The site on YhbY, a ribosome assembly RNA-binding protein from Catenibacterium, posed a problem of mixed chemistry. Hydrophobic helical side chains lay among polar and charged ones, beside a strand with exposed backbone groups. A binder had to cover the nonpolar surface while replacing the hydrogen bonds that its polar neighbours would otherwise make with water.

Target sequence: MLNSKQKKFLRSEAHNLKPIFQVGKDGVGEKQINSINDALKAKELIKVKLLDTCPETVNEVALEISMGTKADVVHIIGHTIVFYKSSEKGIYKI

Starting nanobody: QVQLQESGGGLVQAGGSLRLSCAASGSGLRLDSAGWYRQAPGKQRELVAHSDSGGPTRYADSVKGRFTISRDNAKNTVYLQMNSLKPEDTAVYYCNAFFSISPKEEDLYWGQGTQVTVSS

The two are predicted to dock like this:
């Protein structure tokens, strides 16, 4: 789990990132969770945005993705969720 | 810094009851939603119960009718009443809570977990 210093660092690193996944009317499913996990392995730090059509709350989506990928939730800003998962690449030094 | 601390776990006979508590430390906290999850050895962490502010309470099918989530917003504390416990309920139980930082910003926190062991 990330501590407060790690979260602060990752929030700063994530500031200028664009969301690379959107969750729409179908919510988050296993196929999308697998794609998010692949992106986390490649990038370690990503943003996921919920569209207005999403039937799940942002908190529900955050938990489902976090548990499905084993990623940490770094921050929730509106309908955008920031996830972090370490990889062998060691892109972020935390 | 916000911390969540679970308590109330332990060893209990099948058919027994336990009440878990999850208390948040910190001042000025605004609890938005909270839940209980569990993880048995070799398995993935799974939903047990989730309570949204103003929204519906949700339960895993395996615990419906036996477990009840509740919350005391004045104390920033979340509870799980577990009745009619079964050996299959044996797991580490984790609470989580979402706290509002500002109108559009939230943080998610997890507790460290409490062991529940149900003997046959």
């Amino acid at each position: 789990m990330l501590n407060s210093k790690q979260k602060k660092f990752l929030r700063s690193e994530a500031h200028n990132l664009k969301p690379i996944f959107q969750v729409g009317k179908d919510g988050v499913g296993e196929k999308q969770i697998n794609s998010i996990n692949d992106a986390l392995k490649a990038k370690e730090l990503i943003k996921v945005k919920l569209l207005d059509t999403c039937p799940e709350t942002v908190n529900e989506v955050a938990l489902e993705i976090s548990m499905g990928t084993k990623a940490d939730v770094v921050h929730i800003i509106g309908h955008t969720i920031v996830f972090y998962k370490s990889s062998e690449k060691g892109i972020y030094k935390i | 810094q916000v911390q969540l601390q679970e308590s109330g776990g332990g060893l209990v006979q099948a058919g027994g009851s336990l009440r878990l508590s999850c208390a948040a430390s910190g001042s000025g906290l605004r609890l938005d939603s909270a839940g209980w999850y569990r993880q048995a050895p070799g398995k993935q962490r799974e939903l047990v119960a989730h309570s949204d502010s103003g929204g519906p309470t949700r339960y895993a099918d395996s615990v419906k009718g036996r477990f009840t989530i509740s919350r005391d917003n004045a104390k920033n504390t979340v509870y799980l009443q577990m009745n009619s416990l079964k050996p299959e309920d044996t797991a580490v139980y984790y609470c989580n809570a979402f706290f509002s930082i500002s109108p559009k910003e939230e943080d998610l926190y997890w507790g460290q977990g409490t062991q529940v062991t149900v003997s046959s």

Residues were numbered sequentially along each chain, without an antibody numbering scheme. Nothing was measured: every structure and binding outcome came from computation.

The target's helices presented K7, R11, N59, E60, A62, L63 and M67, and its strand ran from V73 to I77. The nanobody met them with its three complementarity-determining regions (CDRs) and part of its framework. Each trial altered the parent sequence, meaning the best design up to that point. All substitutions were in the binder.

## Trial 1: K104M

In CDR3, K104 formed a backbone-to-backbone hydrogen bond with target G78. The K104M variant was predicted to perform on par with the parent sequence. Methionine kept the bond, which needed no particular side chain, so the positive charge appeared dispensable.

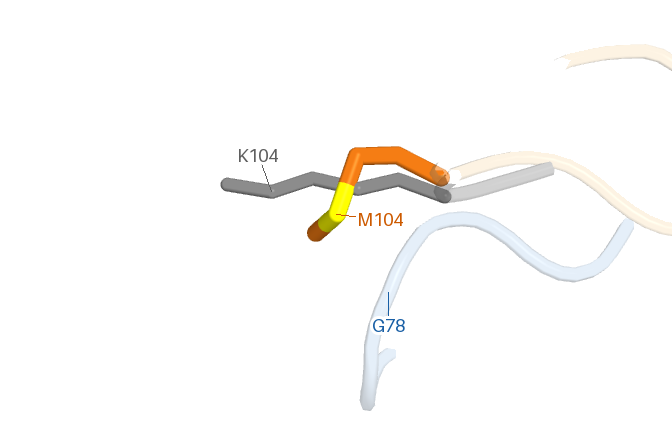
K104M near target G78, with the old side chain in gray, the new one in orange and target residues in blue. The close-ups each come from a single predicted structure, whose polar contacts are dashed; a bond that most other predictions lack is treated as absent in the text.

## Trial 2: F98R+E106G

Within CDR3, F98 rested against target N59, A62, L63 and I76, while E106 hydrogen-bonded to N59 and paired its backbone with I76. The F98R+E106G variant was probably a weaker binder than the parent sequence.

R98 hydrogen-bonded to N59 and still met I76, but lost A62 and L63. G106 retained only the backbone pairing. New contacts from binder S33 to N59 and binder D52 to T57 did not compensate. Lost hydrophobic packing was a plausible cause, although glycine may also have loosened the loop.

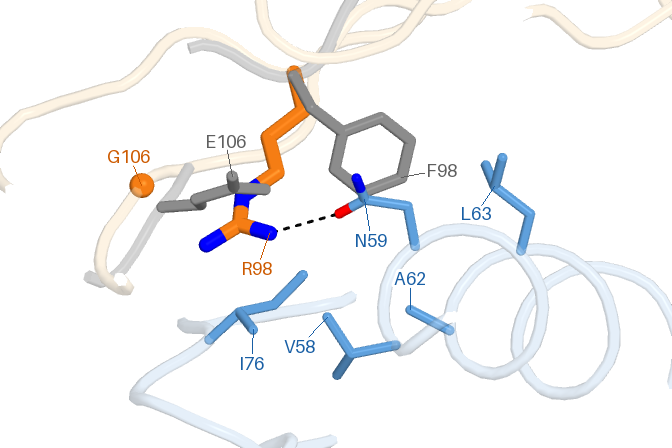
F98R+E106G with target V58, N59, A62, L63 and I76.

## Trial 3: F98Y

F98Y added a hydroxyl to the ring lying between the target's helix and strand I76. This seemed to leave predicted affinity far lower. The variant could not be placed reliably on the target, perhaps because the hydroxyl found neither room nor a partner.

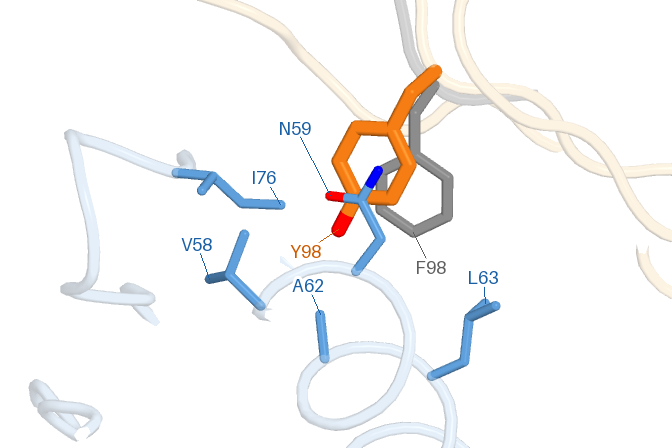
F98Y laid onto the earlier design's pose, with target V58, N59, A62, L63 and I76.

## Trial 4: L108F+Y109R

In CDR3, L108 contacted target L63 and V73 and hydrogen-bonded through its backbone to K7, which Y109 only grazed. Following L108F+Y109R, predicted affinity fell sharply relative to the parent sequence. No dependable binding mode emerged. Phenylalanine may have crowded the leucine's space, or arginine may have been repelled by K7.

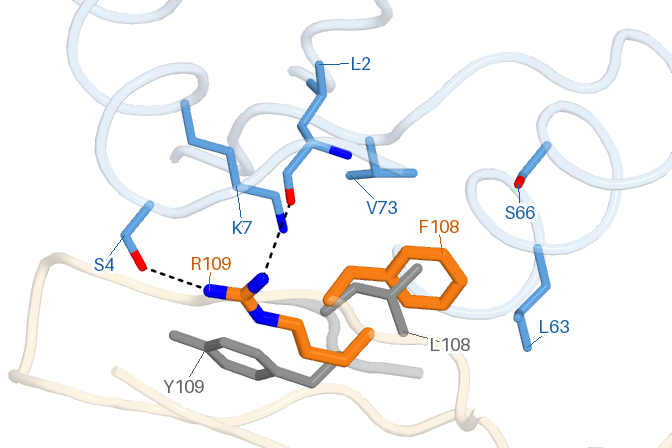
L108F+Y109R with target L2, S4, K7, L63, S66 and V73.

## Trial 5: F98N+D107E

F98N+D107E replaced the ring beside target L63 and I76 and lengthened the CDR3 acid that formed a salt bridge with R11. The pair greatly hurt predicted binding, leaving the complex poorly defined. Asparagine offered little nonpolar surface, but this trial alone could not separate the substitutions.

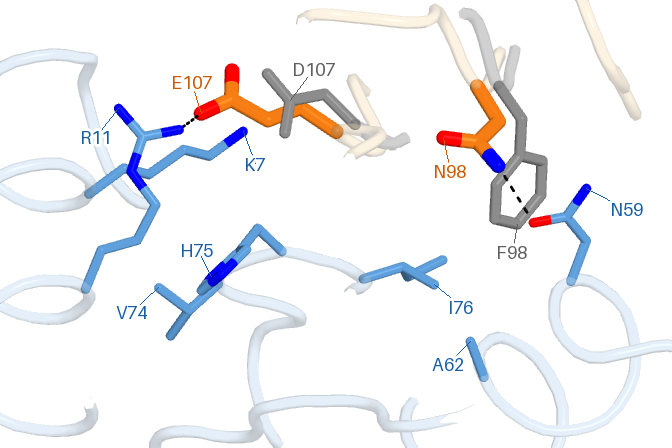
F98N+D107E with target K7, R11, N59, A62, V74, H75 and I76.

## Trial 6: H50Y

H50, in CDR2, made marginal contact with target L63. When H50Y was set against the parent sequence, its predicted binding was essentially indistinguishable. Tyrosine packed more fully against L63, so extra contact there did not necessarily bring a benefit.

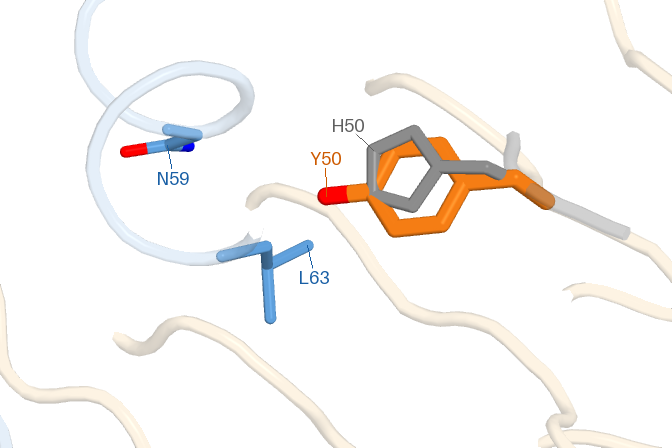
H50Y with target N59 and L63.

## Trial 7: F98L

F98L exchanged the ring against target A62, L63 and I76 for a branched aliphatic group. The variant performed far worse than the parent sequence in the predictions and had no well-defined placement. Hydrophobicity alone was apparently insufficient, suggesting that the ring's size and flatness mattered.

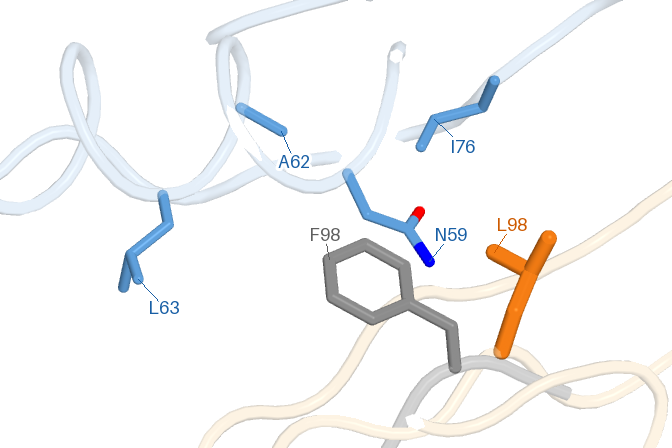
F98L with target N59, A62, L63 and I76.

## Trial 8: E105V

E105, in CDR3, lay against target H75. Versus the parent sequence, E105V was probably an equally good binder. Valine only brushed H75 and I76, suggesting that neither the charge nor close packing was essential here.

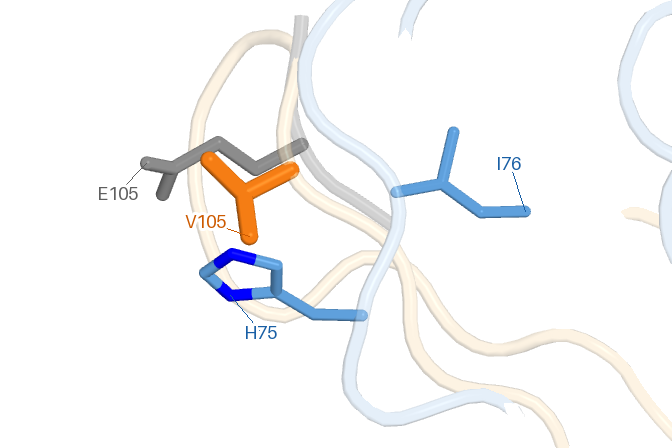
E105V with target H75 and I76.

## Trial 9: I101N

The CDR3 residue I101 had only slight contact with target H75. I101N appeared to leave predicted affinity much lower, and the binder's position became uncertain. So small a contact did not explain the loss; isoleucine may instead have supported the loop's shape.

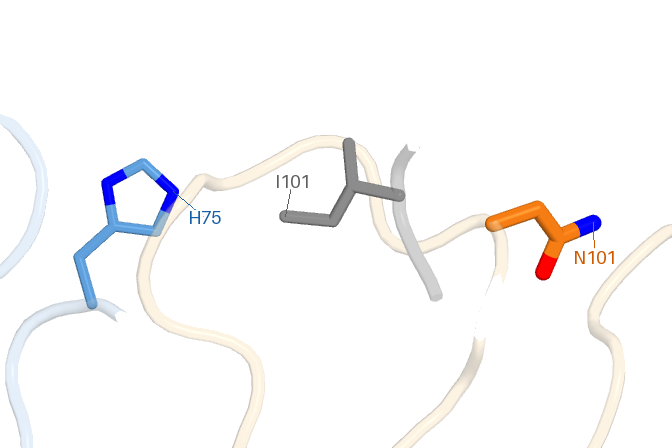
I101N laid onto the earlier design's pose, with target H75.

## Trial 10: N96D+F98A

N96, at the base of CDR3, touched target L63, as did the ring of F98. Following N96D+F98A, computed affinity decreased steeply, and no reliable complex was obtained. Alanine would have left a gap and aspartate would have put charge beside a hydrophobic residue; either could have been responsible.

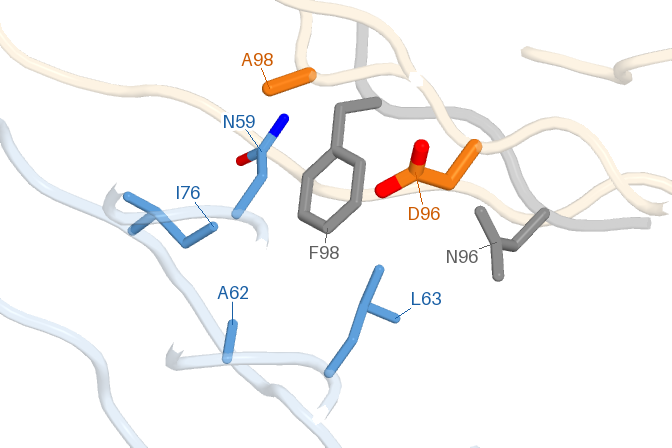
N96D+F98A with target N59, A62, L63 and I76.

## Trial 11: F98H

F98H placed a smaller, polar ring where phenylalanine had met target N59, A62, L63 and I76. It severely hurt predicted binding and left the orientation unresolved. Aromaticity alone was apparently not enough on this largely nonpolar patch.

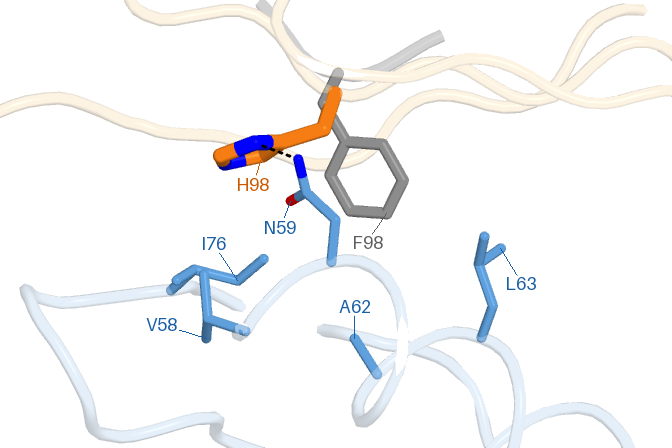
F98H with target V58, N59, A62, L63 and I76.

## Trial 12: F98N

F98N, this time alone, replaced the ring spanning target L63 and I76 with a small amide. Set against the parent sequence, its predicted binding was far inferior, with no credible docked arrangement. F98N was therefore sufficient to account for the loss in trial 5, probably through forfeited hydrophobic contact.

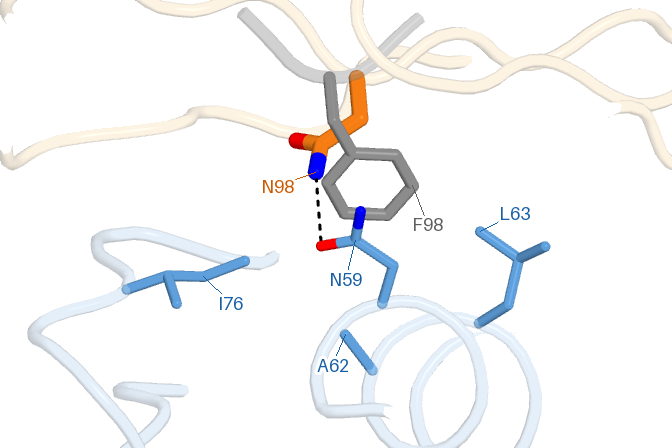
F98N with target N59, A62, L63 and I76.

## Trial 13: D32L

D32, in CDR1, hydrogen-bonded to target N59. The D32L variant was predicted to perform far worse than the parent sequence and lacked a settled binding mode. Leucine could not accept that bond and may have left the N59 amide partly unsatisfied.

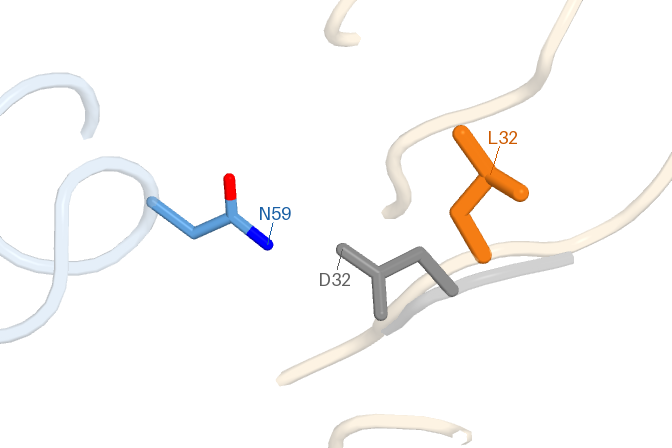
D32L with target N59.

## Trial 14: D32F+E106G

Both D32 and E106 hydrogen-bonded to target N59, and E106 also paired with the I76 backbone. D32F+E106G was probably a much weaker binder than the parent sequence, and its placement was unreliable. The result agreed with a need for polarity at position 32, although glycine's share remained unknown.

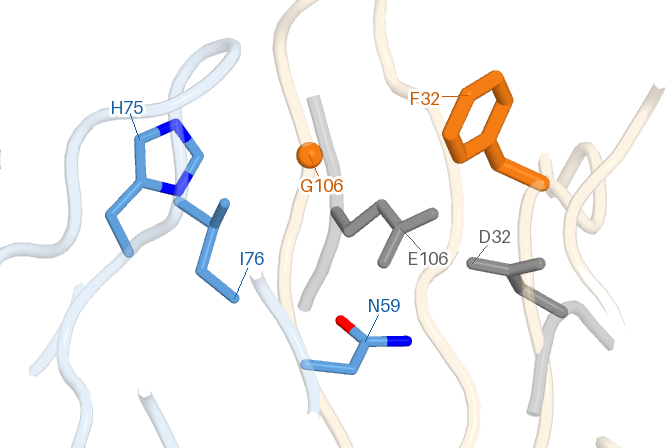
D32F+E106G with target N59, H75 and I76.

## Trial 15: E106S

E106S shortened the side chain that reached target N59 from the backbone pairing with I76. It seemed to leave predicted affinity higher, and the variant became the parent sequence.

Serine preserved the pairing but gave up the bond to N59. In CDR2, D52 gained a hydrogen bond and packing with target T57, and R58 gained packing against its salt-bridge partner, target E60. Removing a long acid from an area that already held D32 and target E60 may have let the binder settle more closely.

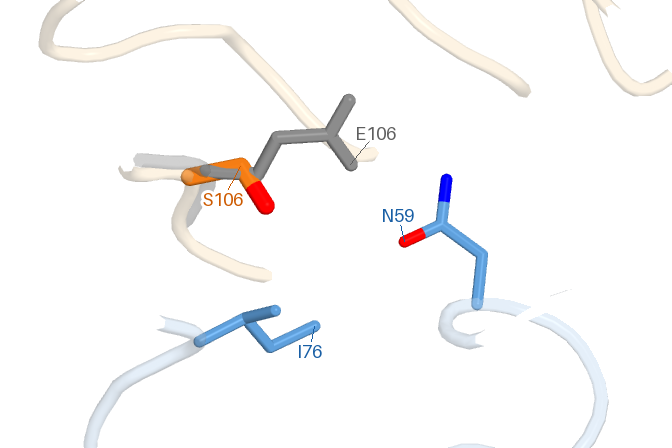
E106S with target N59 and I76.

## Trial 16: H50V+Y109D

In the new parent sequence, H50 skimmed target E60 and L63, and Y109 skimmed K7. Following H50V+Y109D, predicted affinity dropped heavily, and the complex was no longer well defined. These faint contacts did not explain the result, though either residue might have supported the binder's own structure.

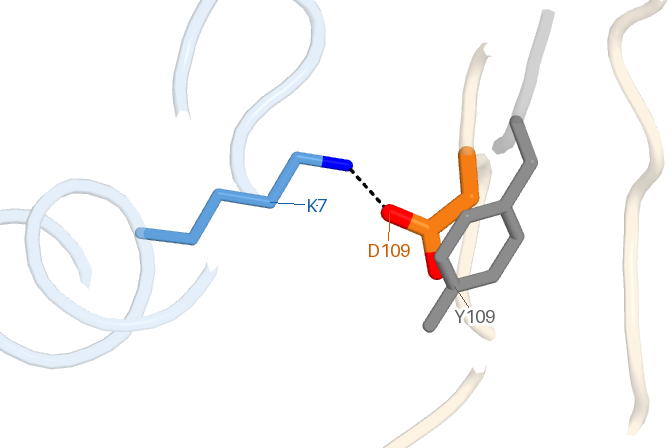
Y109D with target K7.

## Trial 17: D52T

D52T altered the CDR2 residue that touched and hydrogen-bonded to target T57. Predicted binding was about unchanged, so D52 was retained. Threonine made no persistent target contact, and the packing of binder R58 against E60 and binder N96 against L63 also lapsed. The T57 bond was thus unlikely to explain the gain from E106S by itself.

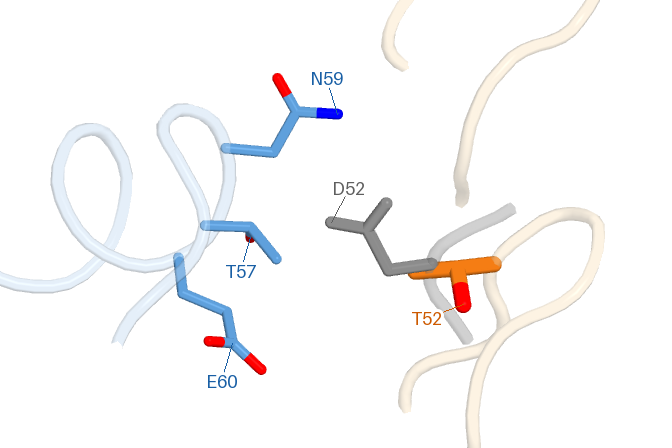
D52T with target T57, N59 and E60.

## Trial 18: G54T

G54, in CDR2, had no lasting contact with the target. Set against the parent sequence, G54T showed superior predicted binding and was carried forward alongside E106S. Threonine only lightly touched target T57. Binder H50 now leaned against E60, while binder D52 came close to that like charge. The contacts gave no clear explanation, but replacing glycine may have steadied the loop.

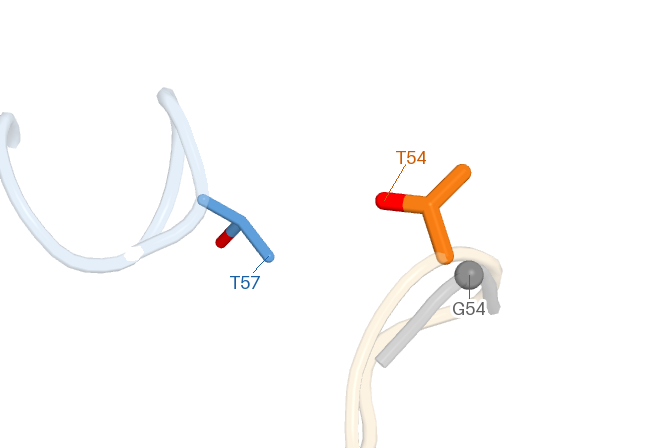
G54T with target T57.

## Trial 19: K104N+D107E

K104 paired its backbone with target G78, while D107 formed a salt bridge with R11 and, in this parent sequence, a hydrogen bond to H75. The K104N+D107E variant was predicted to perform better than the parent sequence, and both substitutions were kept.

N104 preserved the pairing and added a side-chain hydrogen bond to the G78 backbone. E107 kept the salt bridge but lost the H75 bond, and binder N96 no longer packed against L63. The added bond or glutamate's longer reach could have helped, but neither substitution was tested alone.

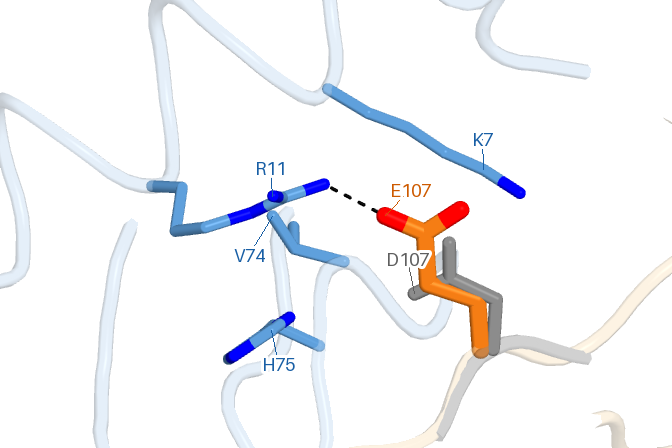
D107E with target K7, R11, V74 and H75.

## The final design and the demands of the site

The best design carried G54T+K104N+E106S+D107E. It was predicted to bind far better than the starting nanobody, with a confidently modelled interface.

Final sequence: QVQLQESGGGLVQAGGSLRLSCAASGSGLRLDSAGWYRQAPGKQRELVAHSDSTGPTRYADSVKGRFTISRDNAKNTVYLQMNSLKPEDTAVYYCNAFFSISPNESELYWGQGTQVTVSS

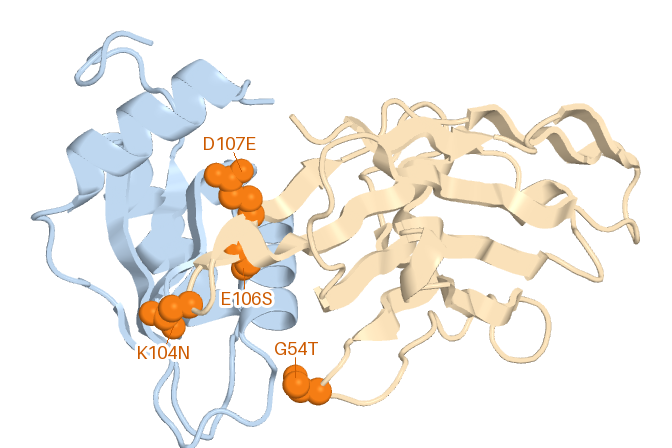
The final complex, with the target in pale blue, the binder in pale orange and side chains differing from the start as orange spheres.

The predictions favored a closely fitted hydrophobic centre. Binder F98 covered target A62, L63 and I76, and every variant that replaced it fared worse. L108 met L63 and V73, while framework Y37 and W110, which were never varied, covered L63 and M67.

Around this centre, the predictions favored specific polar partners: D32 and S33 for target N59, R58 for E60, and an acid at 107 for R11. Along the strand and the following loop, binder positions 104 and 106 paired their backbones with G78 and I76. Serine was preferred to glutamate at 106, asparagine at 104 was favored together with E107, and threonine was preferred to glycine at 54. Positions 50, 52 and 105 each tolerated the single substitution tried there.

The changes to avoid, on this computed evidence, were replacing F98, putting a hydrophobic residue at 32, making I101 polar, and the pairs L108F+Y109R and H50V+Y109D. Sparse contact with the target did not mean that a position could be changed freely.